The target is an ABM domain-containing protein from Rothia.

Target sequence: MIGVYAGVSVKPEHVEEFLKTIEPLVTASRQDEGNVSYDFGAVSDTDFAFIERWESRELLEKHMGTEHFQKAVAAWEPLLSSELDVRIVNFR

Starting binder sequence: MTPEEARVAEIKELARRFFRTIHRLFRLVYDDPEPDEDSEEDERLYDEALRAAKAEAGGPTANEELFRRTFFRQAFEKLFEKFRRRARARQ

Modelled complex:
């Protein structure tokens, strides 16, 4: 099992637009094969995080190839105030 | 440089910055040790993605939102395929 942390910092004027992308992404991602958990939350008014667990790297790879993932990531580019902060967690 | 050429250059630079973090993710997912962001291969893939975005949207000034979304989706897909292909080559 592996974990993913994805930090997302959003331009203040784009937060509402960004948040509209979240429910479809989370719903579809929880249905992807190998998803153990897929959670989204706020760190502040403009900073957010995804906290995910996947059964394997191979199933995380399959998730990244889905239309719902690629559409979401592409939609975020003009909305972000900084680069995504993505980290992989190998649980002990 | 024309306004359109300047806009395309800006969008490519945004892609390089946006995808640096994604390269780290791909390296971990595919167990690929080579840091190669901003490579000649990446530049060719971005050029392919730009051509696809132009075909879909007519250029960055004609429909900027559709152009950017198409470009970044295409660029992501092409980078994903690059790492898949490299993983197969190591088998």

Every binding outcome here is computed from a predicted structure, and neither is measured.

The first variant carries p.Val29Leu in the binder's first helix, and predicted affinity stays about level. Valine rests against target Leu60, Glu61 and Met64. The longer leucine keeps only Met64 of these, while its backbone hydrogen-bonds to target Arg57. Nearby, binder Arg84 gains a salt bridge to target Glu61, and binder Phe80 loses touch with target Met64. Gains and losses appear to cancel, and the starting design remains the parent sequence, the best so far and the basis for the next variant.

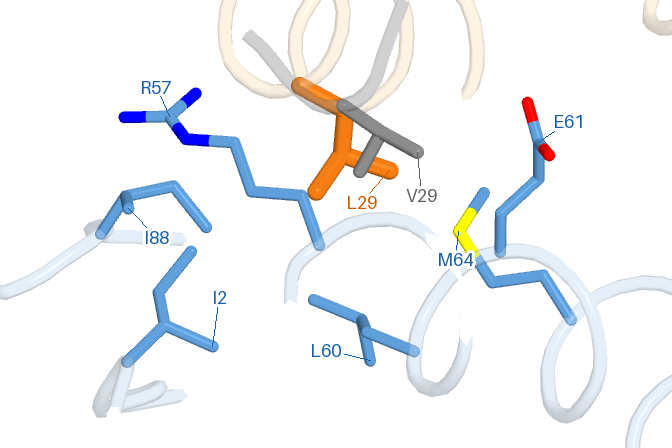
The p.Val29Leu site, with the old side chain gray, the new one orange and target residues, including Arg57, Leu60, Glu61 and Met64, blue. Each close-up shows one of several predicted models, with close polar atoms joined by dashes; the text follows the consensus of the predictions, so the two can differ.

With p.Arg17Glu and p.Phe26Gln together in helix 1, predicted affinity falls. In the parent sequence, Arg17 only grazes target Glu83, while Phe26 lies against target Met64. The variant cannot be placed reliably, so its contacts are unknown. Putting an acid near an acid could be costly, as could taking a nonpolar partner away from methionine, but the two effects cannot be separated.

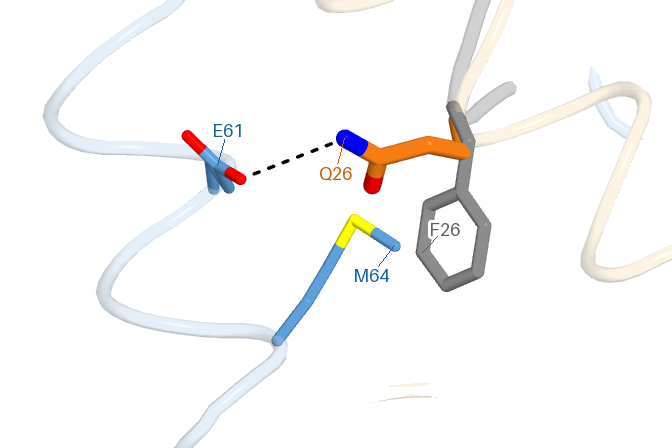
The p.Phe26Gln substitution beside target Glu61 and Met64.

In helix 3, p.Arg84Pro makes predicted affinity fall. The arginine has only a marginal contact with target Glu61, and the proline variant yields no dependable binding geometry. Proline lacks the backbone amide hydrogen that helical hydrogen bonds require, so a disturbed helix is a likelier cause than the loss of that contact.

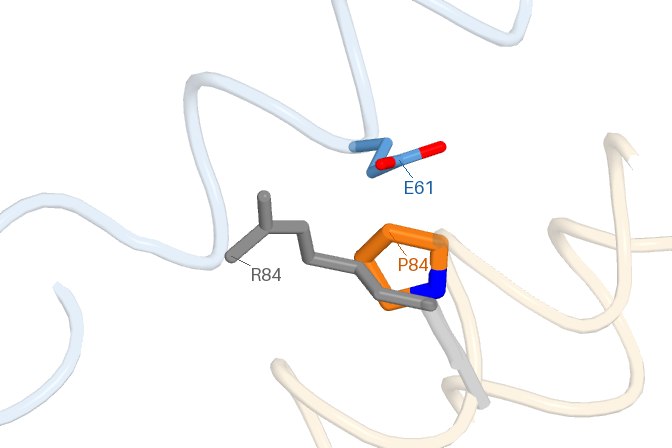
The p.Arg84Pro substitution with target Glu61.

Also in helix 3 is p.Phe76Arg, for which predicted affinity falls. The phenylalanine ring sits against target Phe69, Gln70 and Val73, a largely nonpolar patch. No trustworthy arrangement emerges with arginine, plausibly because its charge would have to shed water there without an opposite charge to compensate.

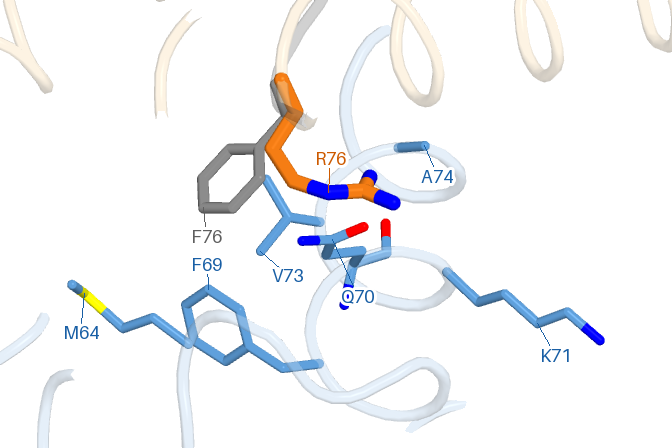
The p.Phe76Arg variant laid onto the parent sequence's pose, near target Phe69, Gln70 and Val73.

The substitution p.Arg84Lys leaves predicted affinity essentially unchanged. Lysine skims target Glu61 just as arginine does, and the backbone of binder Val29 picks up a hydrogen bond to target Arg57. Unlike proline, lysine preserves both the positive charge and a normal helical backbone, which may explain the tolerance. The parent sequence is still the starting design.

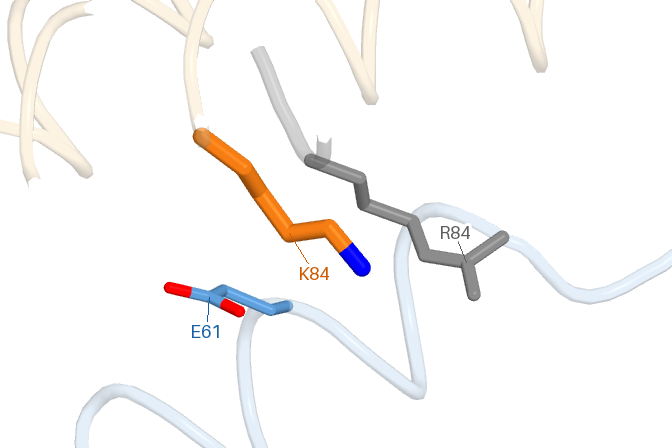
The p.Arg84Lys substitution with target Glu61.

Combining p.Leu28Arg in helix 1 with p.Pro35Asp in the following loop makes little difference to predicted affinity. Leu28 touches target Ile88 and hydrogen-bonds through its backbone to target Arg57. Arg28 instead lies along target Val86 and bonds to that strand residue's backbone, while position 35 has no lasting contact in either form. Gains elsewhere, including a salt bridge from binder Arg24 to target Glu83, may be offset by binder Phe80 leaving target Met64 and Gly65. Neither substitution is kept.

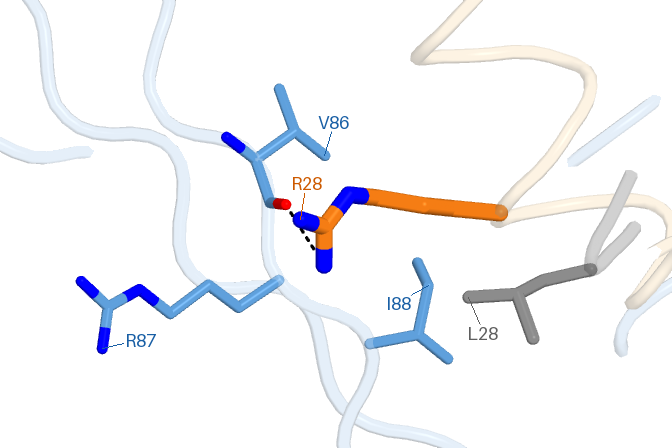
The p.Leu28Arg substitution alongside target Val86, Arg87 and Ile88.

When helix 1 receives p.Ile22Glu and p.Tyr30Gln, predicted affinity falls. Ile22 only brushes target Leu84, whereas Tyr30 both leans on target Glu61 and hydrogen-bonds to it. The variant's placement is uncertain. A charge at a formerly nonpolar position, the loss of the tyrosine ring, or both could be responsible.

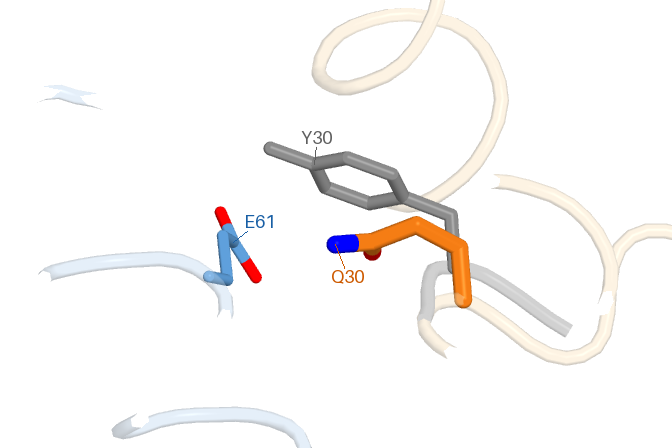
The p.Tyr30Gln substitution near target Glu61, with the variant overlaid on the parent sequence's pose.

With p.Phe72Arg in helix 3, predicted affinity rises sharply. Phenylalanine contacts target Ala74 and Glu77. Arginine retains both, reaches target Pro78 and donates a hydrogen bond to the backbone of Ala74. Binder Arg17 also gains a salt bridge and a hydrogen bond with target Glu77, and binder Phe18 meets target Ala74, although binder Tyr30 loses its hydrogen bond to target Glu61. Arginine probably suits this spot because its long stem can still pack while its positive tip complements an acidic neighbourhood. This variant becomes the parent sequence.

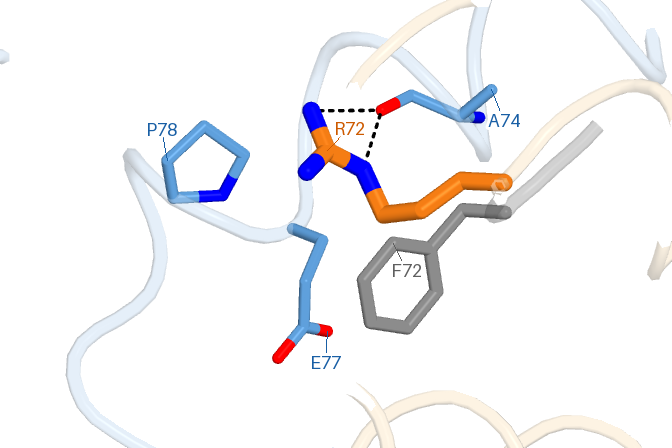
The p.Phe72Arg substitution with target Ala74, Glu77 and Pro78.

The next variant pairs p.Phe18Trp with p.Val29Gln in helix 1, and predicted affinity falls steeply. Phe18 fits against target Val73, Ala74 and Glu77, and Val29 against target Leu60, Glu61 and Met64. No reliable complex is obtained for the variant. Tryptophan may be too bulky for the first site or glutamine too polar for the second, but neither is tested alone.

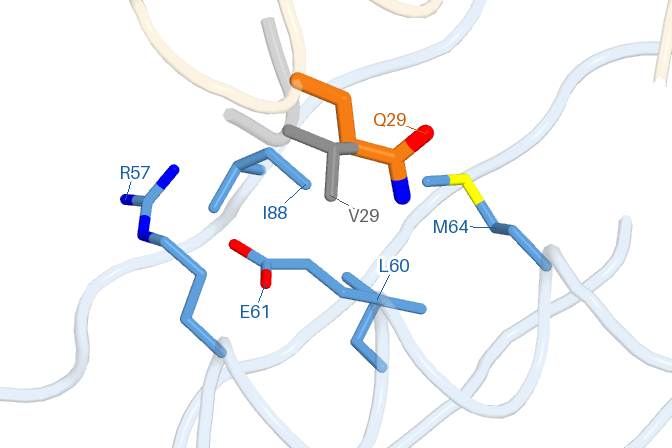
The p.Val29Gln substitution among target Arg57, Leu60, Glu61 and Met64, with the variant laid onto the parent sequence's pose.

On introducing p.Phe80Lys in helix 3, predicted affinity rises substantially. Phenylalanine covers target Met64 and Gly65, whereas lysine lies against target Glu61, and the whole binder shifts. Binder Arg17, Phe18 and Thr21 gain packing against target Glu77, Gln70 and Val73, respectively, while binder Arg17 and Arg20 let go of target Glu83. A flexible, positive side chain is a reasonable neighbour for glutamate, but this lysine forms no salt bridge, so much of the benefit may come from the new seating. The substitution joins Arg72 in the parent sequence.

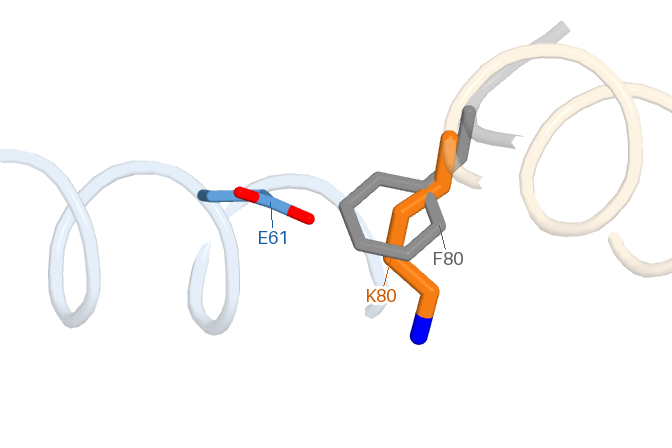
The p.Phe80Lys substitution near target Glu61, with the previous binder laid onto the new pose.

Back at position 72, p.Arg72Tyr makes predicted affinity fall markedly. In the shifted complex, Arg72 forms a salt bridge with target Glu67 and rests on target Gln70. Tyrosine instead contacts target Ala74 and Glu77, as the original phenylalanine does. Binder Phe18, Thr21 and Leu25 also lose their respective contacts with target Gln70, Val73 and Phe69. Both aromatic residues fare much worse than arginine here, suggesting that its charge matters more than a large ring surface.

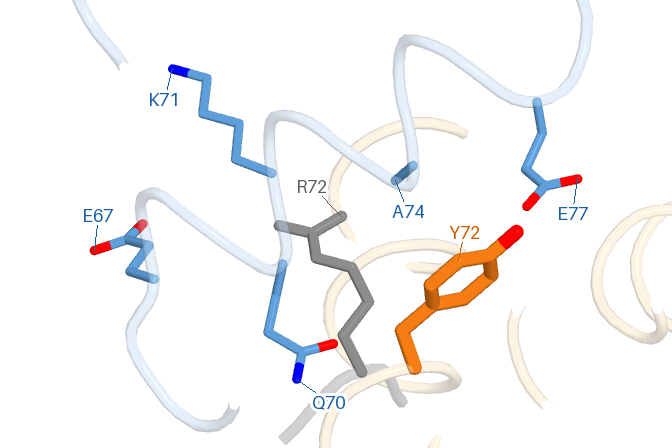
The p.Arg72Tyr substitution with target Glu67, Gln70, Ala74 and Glu77.

For p.Arg24Val in helix 1, predicted affinity holds steady. Arginine makes a salt bridge to target Glu83 and a hydrogen bond to the backbone of target Leu84. Valine makes no persistent contact, though binder Val29 gains one with target Leu60. The lost polar bonds may be worth little, as often happens when water competes for the same groups. The parent sequence keeps Arg24.

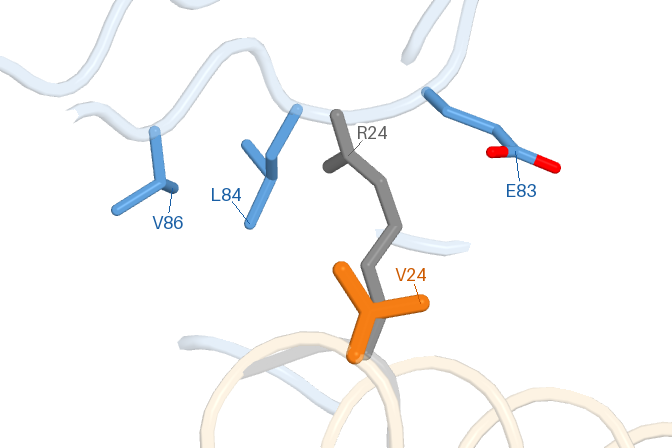
The p.Arg24Val substitution beside target Glu83, Leu84 and Val86.

Together, p.Leu28Tyr and p.Arg72Glu cause predicted affinity to fall. Tyrosine contacts target Val86 just as leucine does. Glu72, however, lacks the salt bridge to target Glu67 and scarcely reaches target Gln70 and Ala74. The charge reversal is the more obvious suspect, although a contribution from Tyr28 cannot be excluded.

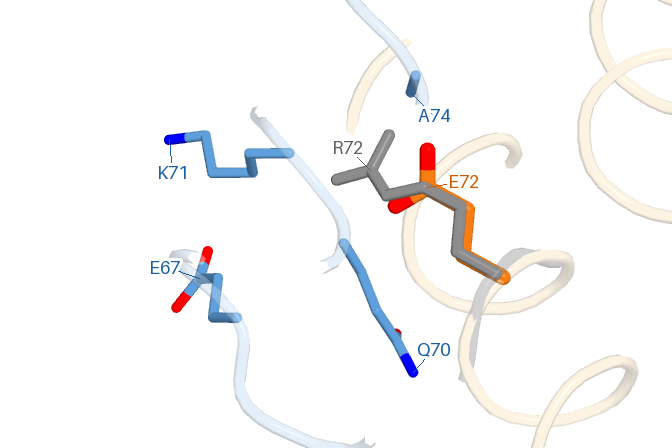
The p.Arg72Glu substitution with target Glu67, Gln70, Lys71 and Ala74.

With p.Ile22Met in helix 1 and p.Asp38Leu in a loop, predicted affinity rises. Isoleucine hardly reaches target Phe69, whereas methionine settles against both Phe69 and target Met64. Binder Val29 also gains contact with target Leu60. The longer, unbranched methionine plausibly fills this nonpolar patch better. Position 38 has no stable target contact before or after, but it could act through the binder's fold or net charge, so the credit belongs to the pair. Both enter the parent sequence.

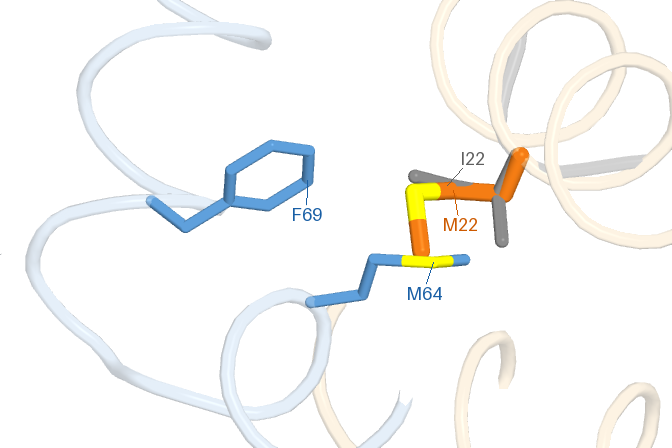
The p.Ile22Met substitution with target Met64 and Phe69.

The variant carrying p.Arg24Ile shows no appreciable change in predicted affinity and is not retained. Arginine's hydrogen bond to the backbone of target Leu84 gives way to a glancing contact with target Glu83. Binder Leu25 gains target Met64, and binder Asp36 no longer sits close to the like charge of Glu83. As with valine, the arginine's bonds seem dispensable or easily compensated.

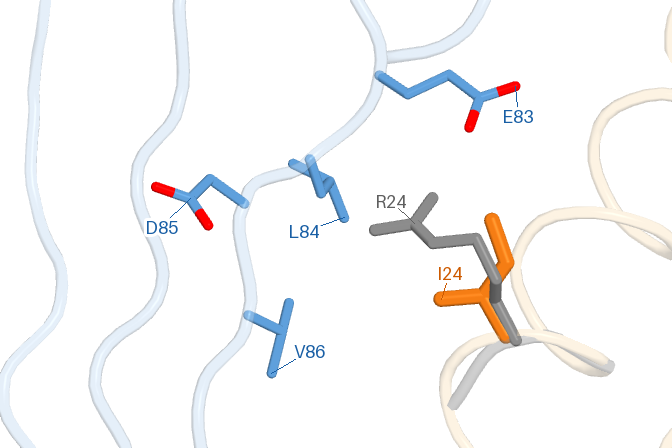
The p.Arg24Ile substitution alongside target Glu83, Leu84, Asp85 and Val86.

Pairing p.Arg17Asn in helix 1 with p.Arg73Leu in helix 3 leaves predicted affinity about where it is. Asparagine maintains the contact with target Glu77 and adds a hydrogen bond, while position 73 stays at the fringe, near target Gln70. The salt bridge to target Glu67 passes from binder Arg72 to binder Arg69, so one arginine may be covering for the other. The parent sequence is unchanged.

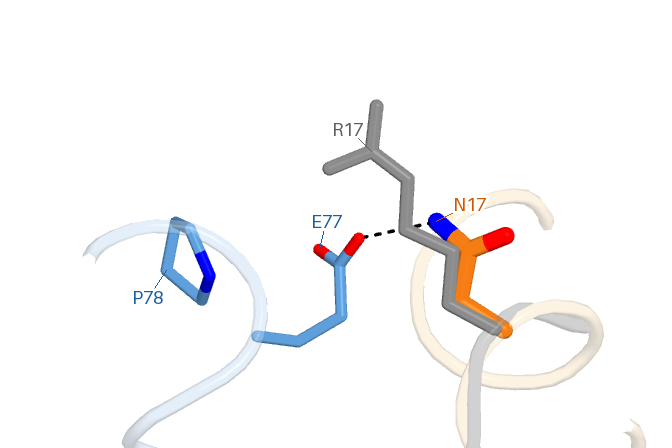
The p.Arg17Asn substitution with target Glu77 and Pro78.

After p.Phe76Met in helix 3, predicted affinity falls sharply. In the current parent sequence, the ring spans target Glu61, Met64 and Gly65. Methionine touches target Met64 and Gln70 instead, and binder Arg69 loses its packing against target Glu67. Glycine leaves a flat stretch on a helix surface, which a broad, rigid ring probably covers better than a slender, flexible chain.

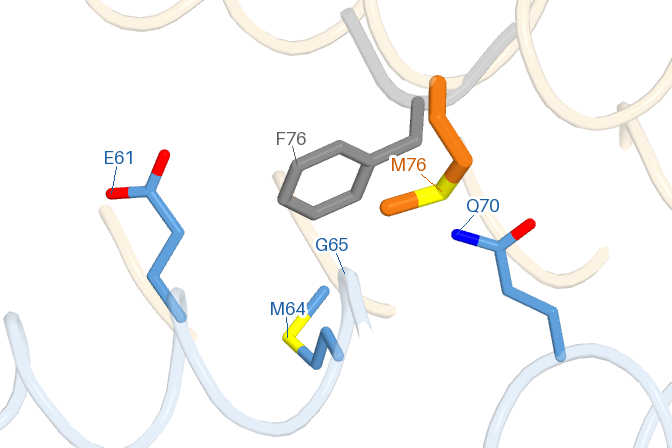
The p.Phe76Met substitution with target Glu61, Met64, Gly65 and Gln70.

When p.Arg24Tyr accompanies p.Arg72Asp, predicted affinity falls a long way. The replaced arginines supply a hydrogen bond to the backbone of target Leu84 and a salt bridge to target Glu67, respectively, and the variant has no well-defined placement. Because position 24 tolerates valine and isoleucine, repulsion between binder Asp72 and target Glu67 is the likelier explanation, though the bulky tyrosine could also contribute.

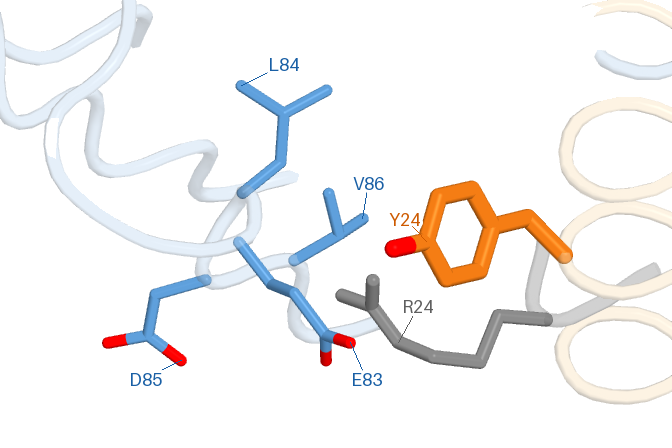
The p.Arg24Tyr substitution near target Glu83, Leu84, Asp85 and Val86, with the variant overlaid on the parent sequence's pose.

The best design overall carries p.Ile22Met, p.Asp38Leu, p.Phe72Arg and p.Phe80Lys. Its predicted affinity is far above that of the starting design, and its interface is modelled with confidence.

Final binder sequence: MTPEEARVAEIKELARRFFRTMHRLFRLVYDDPEPDELSEEDERLYDEALRAAKAEAGGPTANEELFRRTFRRQAFEKLKEKFRRRARARQ

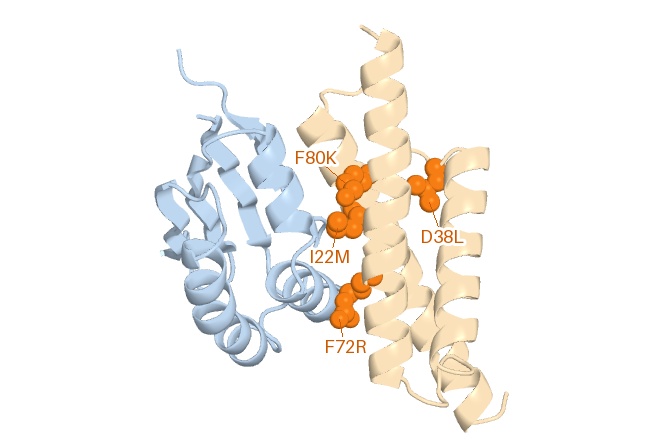
The whole final complex, with the target pale blue, the binder pale orange and the side chains that differ from the start as orange spheres.

Against this target, the predictions favor a nonpolar centre supplied by two binder helices. Binder Phe18, Thr21, Met22, Leu25, Phe26 and Val29 in helix 1 cover a surface that includes target Leu60, Met64, Phe69, Val73, Ala74 and Val86. Methionine's reach appears useful at binder position 22, although it is tested only alongside Leu38. In helix 3, position 76 favors the phenylalanine ring over both arginine and methionine.

Around that centre, the predictions favor long, positive side chains facing the target's glutamates. Binder Arg72 pairs with target Glu67, while binder Lys80 and Arg84 meet target Glu61, as does binder Tyr30. Positions 72 and 80 have the clearest evidence, since replacing phenylalanine at either one gives a large rise in predicted affinity. Binder position 24 is more permissive, accepting valine or isoleucine.

The predictions argue against an aromatic residue at binder position 72 and against proline within the helix at position 84. Less certainly, because the evidence comes from paired substitutions, they also disfavor acids at binder positions 17, 22 and 72, tryptophan at 18, and glutamine in place of the packing residues at 26, 29 and 30.